Side-chain variants of a minibinder against the bacterial ribonuclease P protein

The target, the protein component of bacterial ribonuclease P, has the sequence: MVKRQQFLDCYEQGRRYHSKGFILFVLERPVPPDHWRVGLAVSRKVGHAAHRNRVKRLLREFFRLHRASLPGGVDIVAVPKKHLDVPGLTLDTLTRDLEPAIAKIQADQERRSRQEGP

The starting design, a 94-residue minibinder, has the sequence: SEIEREIARLLDLTYRYAKENGAEDPGKYRRQIKKILDFMDANLGKLTLEELMDLYIEALNIINELGVKYLSKAQSDELFAGLARILRLMAANQ

Folding the sequences together gives this model.
């Protein structure tokens, strides 16, 4: 889990991206390590503890599997939308849901890198 | 207080943007967000960080619904930023 301050910074300063089931806040850190971090903001309204833990586990697995698709040195906060179909959520459905958002994050990062030059 | 002023500002913007963009019931979003933020503010010393974050997510989802239905990106960004500022102020008072 990201630290409290890093979580608040993501909400205030991060770029907002959407998928069908999630809102993602993505913040580039000023001193990038070679990896990203993800904080999961899964409320009790998602369901009881087992459903919440399942959503968290699937998100962690998704982000681990897509490590190469994201720049190192970003913090991500993932927020499930209120209409997320938790019973139907699998790694496969989550992947199809999040991949377009990940692609947009990557494209935006590449565009900013070109604009900043060497 | 600064928290109360920022809540009032966010609620005013929420109502005005919903109304300007033709929402059928522009006061709906303001009422829903106000209920959540007033409860958070009134119970700030009693709520754990997890409980505070759960309530914040409820408010965040209401702003998202409003933004998707009615608002420009710039208007949505302003409301999300206002909500985030309120959370930061509340967290600082824990």
């Amino acid at each position: 889990m990201v630290k409290r301050q890093q979580f608040l910074d993501c909400y205030e300063q991060g770029r907002r991206y959407h998928s069908k089931g999630f809102i993602l806040f993505v913040l580039e850190r000023p001193v990038p390590p070679d990896h990203w971090r993800v904080g999961l903001a899964v409320s009790r309204k998602v369901g009881h503890a087992a459903h919440r833990n399942r959503v968290k586990r699937l998100l962690r697995e998704f982000f681990r599997l897509h490590r190469a698709s994201l720049p190192g040195g970003v913090d991500i906060v993932a927020v499930p939308k209120k209409h997320l179909d938790v019973p139907g959520l699998t790694l496969d459905t989550l992947t199809r849901d999040l991949e377009p958002a990940i692609a947009k994050i990557q494209a935006d990062q590449e565009r900013r890198s070109r604009q900043e030059g060497p | 207080s600064e928290i109360e002023r920022e809540i009032a500002r966010l609620l005013d913007l929420t109502y005005r943007y919903a109304k300007e963009n033709g929402a059928e019931d522009p006061g709906k979003y303001r009422r829903q967000i106000k209920k959540i933020l007033d409860f958070m503010d009134a119970n700030l010393g009693k709520l754990t960080l997890e409980e505070l974050m759960d309530l914040y997510i409820e408010a965040l989802n209401i702003i998202n619904e409003l933004g998707v239905k009615y608002l420009s990106k710039a208007q949505s960004d302003e409301l999300f930023a206002g909500l985030a500022r309120i959370l930061r102020l509340m967290a600082a008072n824990q």

The site combines a hydrophobic surface, formed by target Phe7, Leu8, Tyr11 and Phe25, with basic residues including Arg4, Arg16, Arg44, Lys45 and Lys82. The binder lays its third and fourth helices across it. All structures and outcomes described here are model predictions, not experimental results. Each step makes one swap in the incumbent, the best design so far.

Following p.Phe80Asp, predicted binding is greatly reduced. Binder Phe80, on helix 4, rests against target Arg16 and Phe25, whereas the variant cannot be placed reliably. Aspartate could in principle pair with arginine, but its charge seems no substitute for the ring's broad surface.

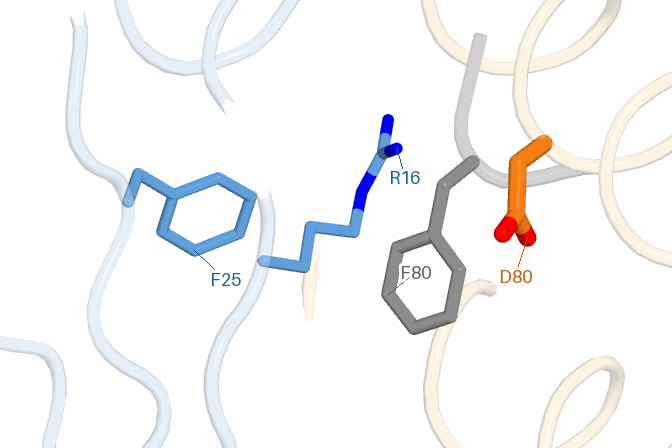
The p.Phe80Asp swap beside target Arg16 and Phe25, with the old side chain gray, the new one orange and target residues blue. In every panel, a dashed line is a polar contact in that particular model; some don't hold up in repeat predictions, and the text doesn't count them.

In the p.Leu87Phe variant, modelled recognition is far poorer. Binder Leu87, on helix 4, fits against target Leu8 and Tyr11, and phenylalanine leaves the binding mode uncertain. Both are hydrophobic, so the ring's size or shape is the likely difficulty.

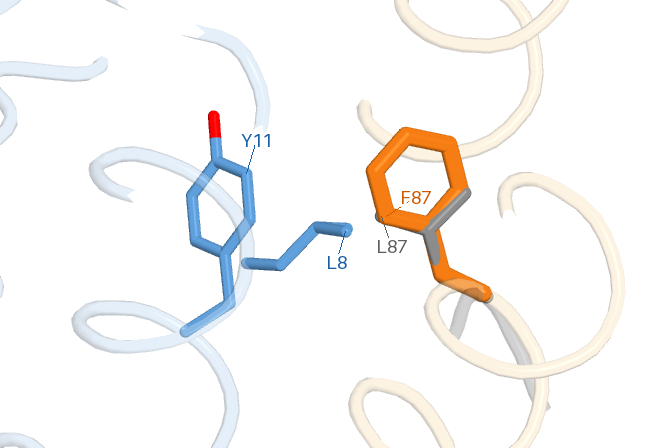
The p.Leu87Phe swap beside target Leu8 and Tyr11.

Carrying p.Phe80Leu, the binder is predicted to be severely impaired, and no dependable complex emerges. Leucine keeps the position nonpolar, which suggests that packing against target Arg16 and Phe25 also requires the reach or flat face of a ring.

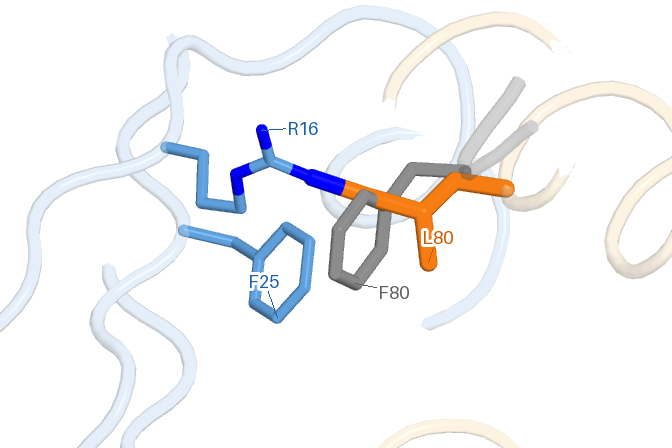
The p.Phe80Leu swap beside target Arg16 and Phe25.

When the binder is modified through p.Phe80Glu, its computed affinity falls sharply. Glutamate reaches further than aspartate, yet the placement is again unreliable. Even a longer acid apparently cannot replace aromatic packing on target Arg16.

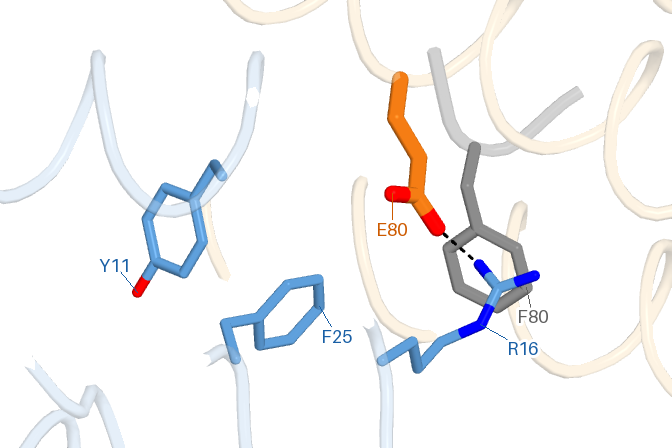
The p.Phe80Glu swap beside target Tyr11, Arg16 and Phe25.

The next step models p.Gln94Asp, which appears to impair binding. Gln94, the binder's last residue, has no lasting target contact, yet with aspartate the docking becomes uncertain. The contacts do not explain this loss.

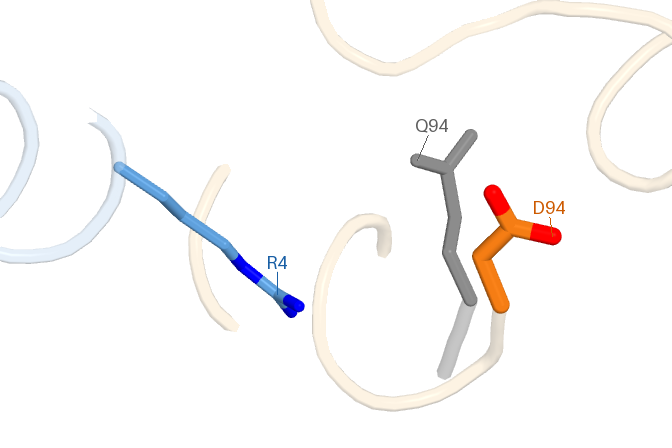
The p.Gln94Asp swap with target Arg4.

With p.Ala91Arg, the binder is predicted to be looser than the incumbent. Binder Ala91, on helix 4, hydrogen-bonds through its backbone to target Arg4, while the variant has no well-defined placement. A long, positive side chain may crowd or repel that arginine.

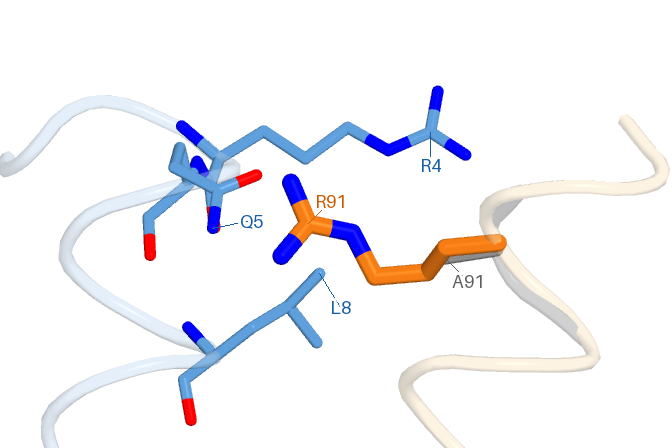
The p.Ala91Arg variant laid onto the earlier design's pose, with target Arg4, Gln5 and Leu8.

Following p.Asp77Phe, computed binding is much weaker. Binder Asp77, on helix 4, forms a salt bridge with target Arg16. Phenylalanine cannot supply that charge, which may be why no convincing complex is found.

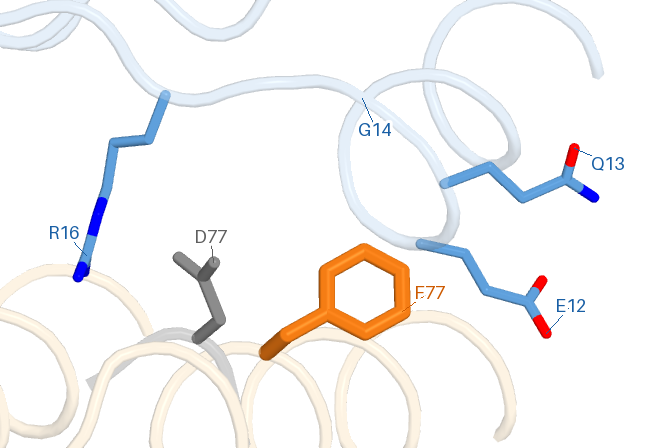
The p.Asp77Phe swap beside target Glu12, Gln13, Gly14 and Arg16.

In the p.Tyr56Val variant, predicted recognition is intact. Binder Tyr56, on helix 3, leans on target Tyr11, whereas valine meets target Phe7. Tyr11 instead gains packing from binder Leu83 and a hydrogen bond from the backbone of binder Phe80, plausibly offsetting the lost ring. A tie leaves the incumbent in place.

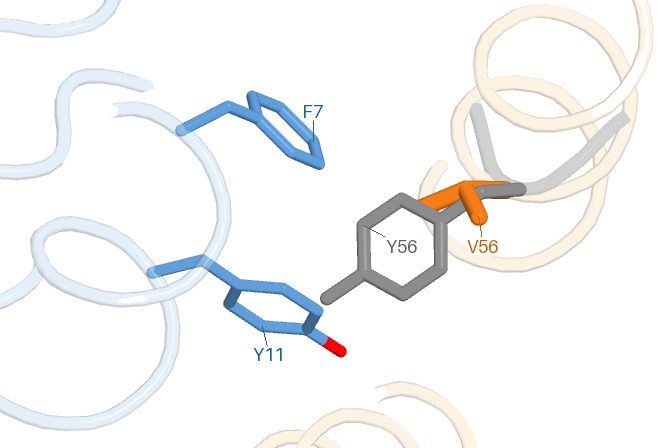
The p.Tyr56Val swap beside target Phe7 and Tyr11.

Carrying p.Gln94Val, the binder is essentially unchanged in modelled binding. Neither residue engages the target steadily, so the earlier penalty at this terminus seems tied to aspartate rather than to losing glutamine.

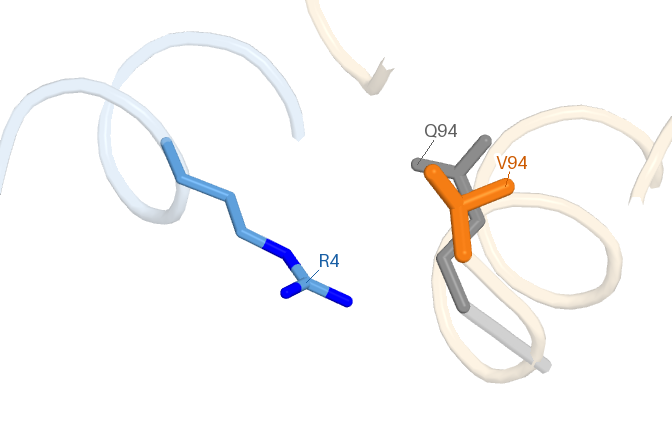
The p.Gln94Val swap with target Arg4.

Modified through p.Asn61Glu, the binder falls in predicted affinity. Its Asn61, on helix 3, hydrogen-bonds to the backbone of target Lys82, while glutamate only grazes that residue and its surroundings. Nearby lysines might seem to invite an acid, but the shorter amide, which can both donate and accept hydrogen bonds, probably fits this loop better.

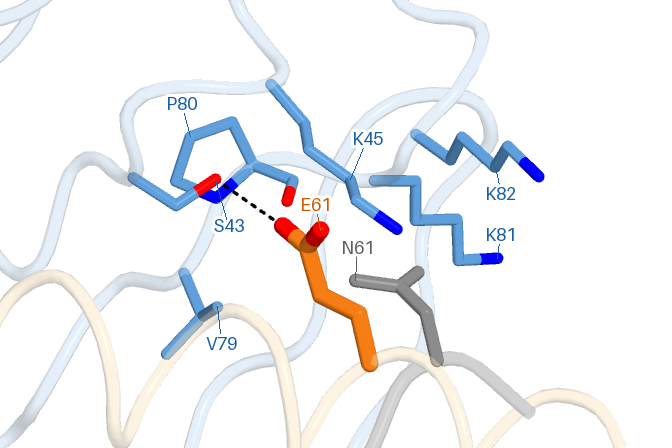
The p.Asn61Glu swap among target Ser43, Lys45, Val79, Pro80, Lys81 and Lys82.

The swap modelled next, p.Ile57Leu, appears to enhance binding. On helix 3, leucine keeps isoleucine's contacts with target Ala41 and Ser43 and also reaches Val79, perhaps because it branches further from the backbone. Binder Asp54 gains a hydrogen bond to the backbone of target Arg44 and binder Asn61 settles against target Lys82, although binder Leu60 leaves target Tyr11. This variant replaces the starting design as the incumbent.

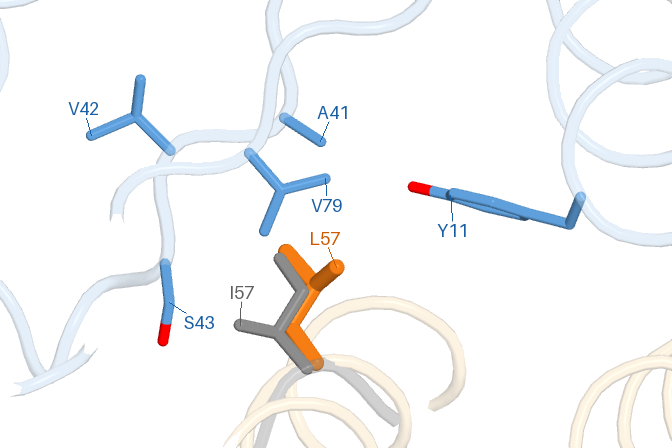
The p.Ile57Leu swap among target Tyr11, Ala41, Val42, Ser43 and Val79.

With p.Leu49Trp, the binder is predicted to be far tighter than the incumbent. Its Leu49, on helix 3, touches target Arg4, while tryptophan spans both Arg4 and Leu8. The broad indole probably covers this target helix more fully. Binder Met53 also meets target Tyr11, and binder Ala91 target Leu8, although the hydrogen bond just gained by binder Asp54 is lost. The swap is carried forward.

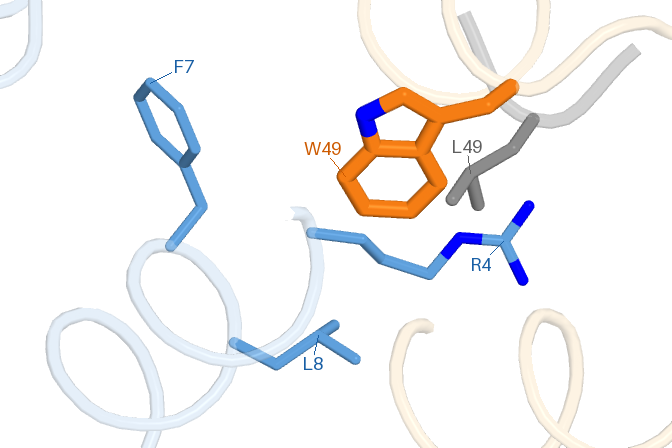
The p.Leu49Trp swap beside target Arg4, Phe7 and Leu8.

Following p.Leu66Tyr, predicted binding is about the same. This helix 3 position has no persistent target contact with either side chain, and leucine is retained.

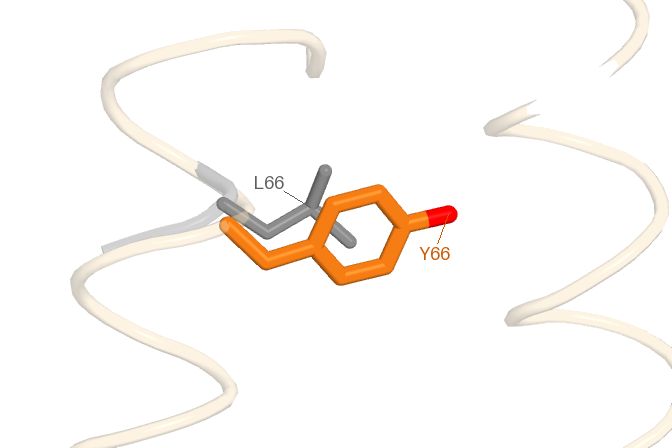
The p.Leu66Tyr swap, with no target residue close enough to be drawn.

In the p.Leu57Trp variant, modelled recognition is preserved. Tryptophan keeps target Ser43, trades Ala41 and Val79 for Lys45, Val46 and Lys82, and hydrogen-bonds to the Pro80 backbone. Binder Glu50 gains a salt bridge to target Arg44, and binder Asp54 a hydrogen bond to target Ser43, but binder Met53 loses target Phe7. Gains and losses seem to cancel, and leucine stays.

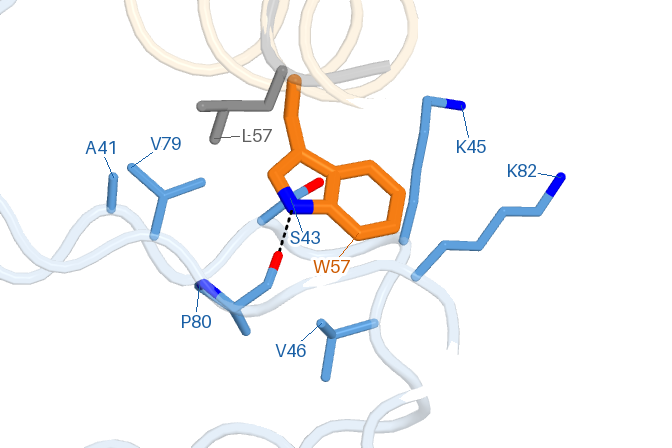
The p.Leu57Trp swap among target Ala41, Ser43, Lys45, Val46, Val79, Pro80 and Lys82.

Carrying p.Glu50Gln, the binder is about level with the incumbent in computed binding. Its Glu50, on helix 3, pairs with target Arg52 in the starting design but by now only brushes target Arg44, and glutamine finds no regular partner. The charge appears dispensable, though the swap is not kept.

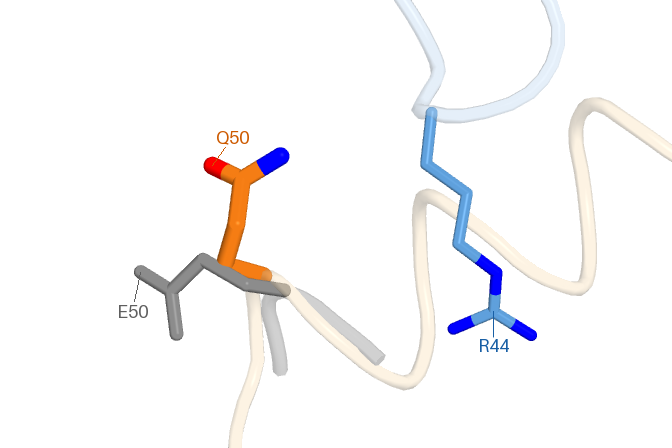
The p.Glu50Gln swap with target Arg44.

When the binder is modified through p.Met53His, its predicted affinity rises. Histidine, on helix 3, retains methionine's packing against target Phe7 and Tyr11, adds Ala41 and hydrogen-bonds to Tyr11. A ring with polar nitrogens plausibly suits a nonpolar patch that includes a tyrosine hydroxyl. Binder Trp49 now reaches target Phe7 and binder Asp54 rests on target Ser43, while binder Arg88 loses a hydrogen bond to the backbone of target Leu8. This variant becomes the incumbent.

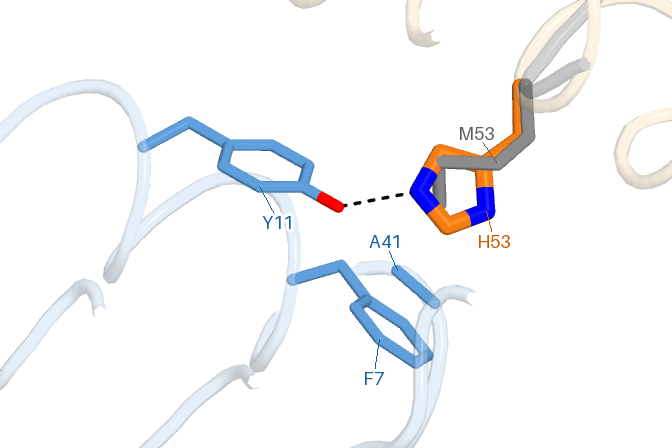
The p.Met53His swap beside target Phe7, Tyr11 and Ala41.

Modelling p.Tyr56Phe appears to leave binding unaffected. Either ring lies against target Tyr11, suggesting that the binder's hydroxyl contributes little here. Tyrosine remains.

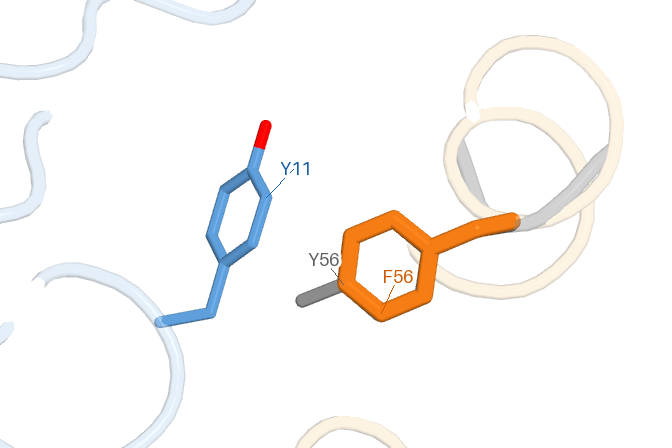
The p.Tyr56Phe swap beside target Tyr11.

With p.Leu57Lys, the binder is expected to be looser than the incumbent. Lysine keeps target Ala41, Ser43 and Val79 and adds a hydrogen bond to the Ala41 backbone, while binder Leu60 and Asn64 gain contacts with target Ile23 and His18, respectively. Contacts alone therefore do not explain the loss, which may reflect the cost of partly burying a positive charge on a basic target.

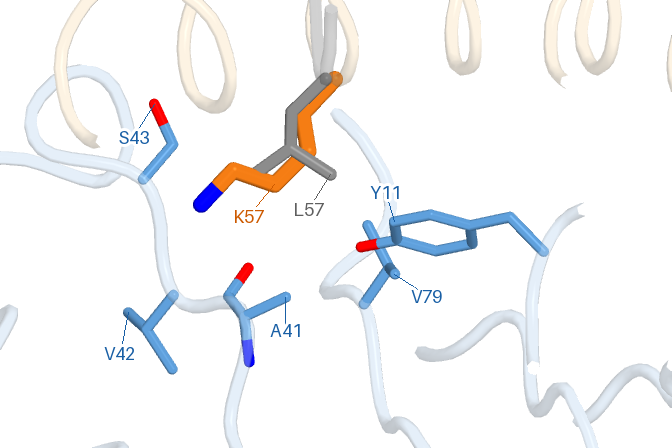
The p.Leu57Lys swap among target Tyr11, Ala41, Val42, Ser43 and Val79.

Following p.Phe80Tyr, predicted binding is essentially unaltered, and the incumbent stands. Its Phe80 lies against target Arg16, and tyrosine touches both Arg16 and Phe25. Set beside the aspartate, glutamate and leucine variants of the starting design, this points to a need for an aromatic ring.

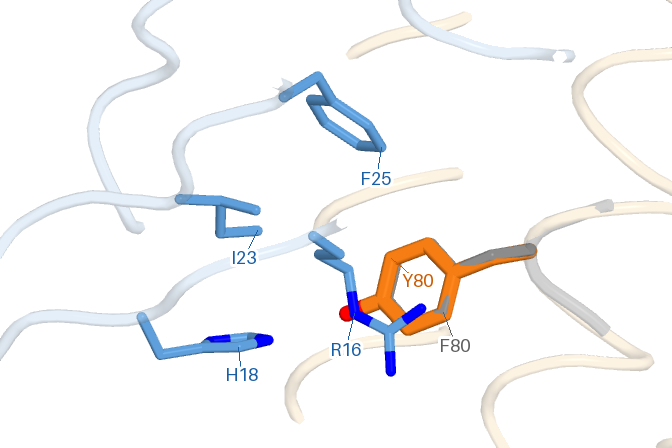
The p.Phe80Tyr swap beside target Arg16, His18, Ile23 and Phe25.

The best design overall carries p.Leu49Trp + p.Met53His + p.Ile57Leu. It has a confidently modelled interface and is predicted to bind far better than the starting design.

Its sequence is: SEIEREIARLLDLTYRYAKENGAEDPGKYRRQIKKILDFMDANLGKLTWEELHDLYLEALNIINELGVKYLSKAQSDELFAGLARILRLMAANQ

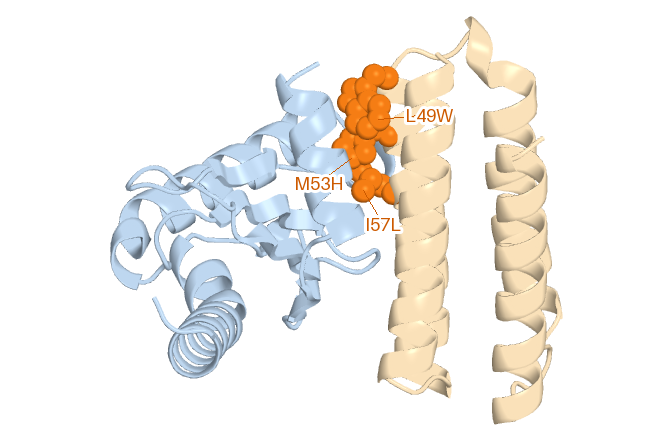
The final complex, with the target pale blue, the binder pale orange and the side chains changed from the start as orange spheres.

On binder helix 3, the predictions favor tryptophan at 49 to cover target Arg4, Phe7 and Leu8, histidine at 53 to pack and hydrogen-bond with target Tyr11, and leucine at 57 against target Ala41, Ser43 and Val79, with tryptophan a comparable alternative. They prefer asparagine at 61, facing the target backbone at Pro80 and Lys82. On helix 4, they favor aspartate at 77 and an aromatic ring at 80, both meeting target Arg16, together with leucine at 87 and a small residue at 91 beside target Leu8. Binder Asp54, Glu65 and Arg88 form salt bridges with target Arg44, Lys82 and Glu12, respectively, although no swap tests them.

Binder positions 50, 56 and 66 tolerate the swaps tried. The predictions disfavor acids at 61, 80 and 94, leucine at 80, phenylalanine at 77 or 87, and positive charge at 57 or 91. Although the site is rich in basic residues, predicted binding improves through closer packing and a well-placed hydrogen bond, while every acid introduced weakens it.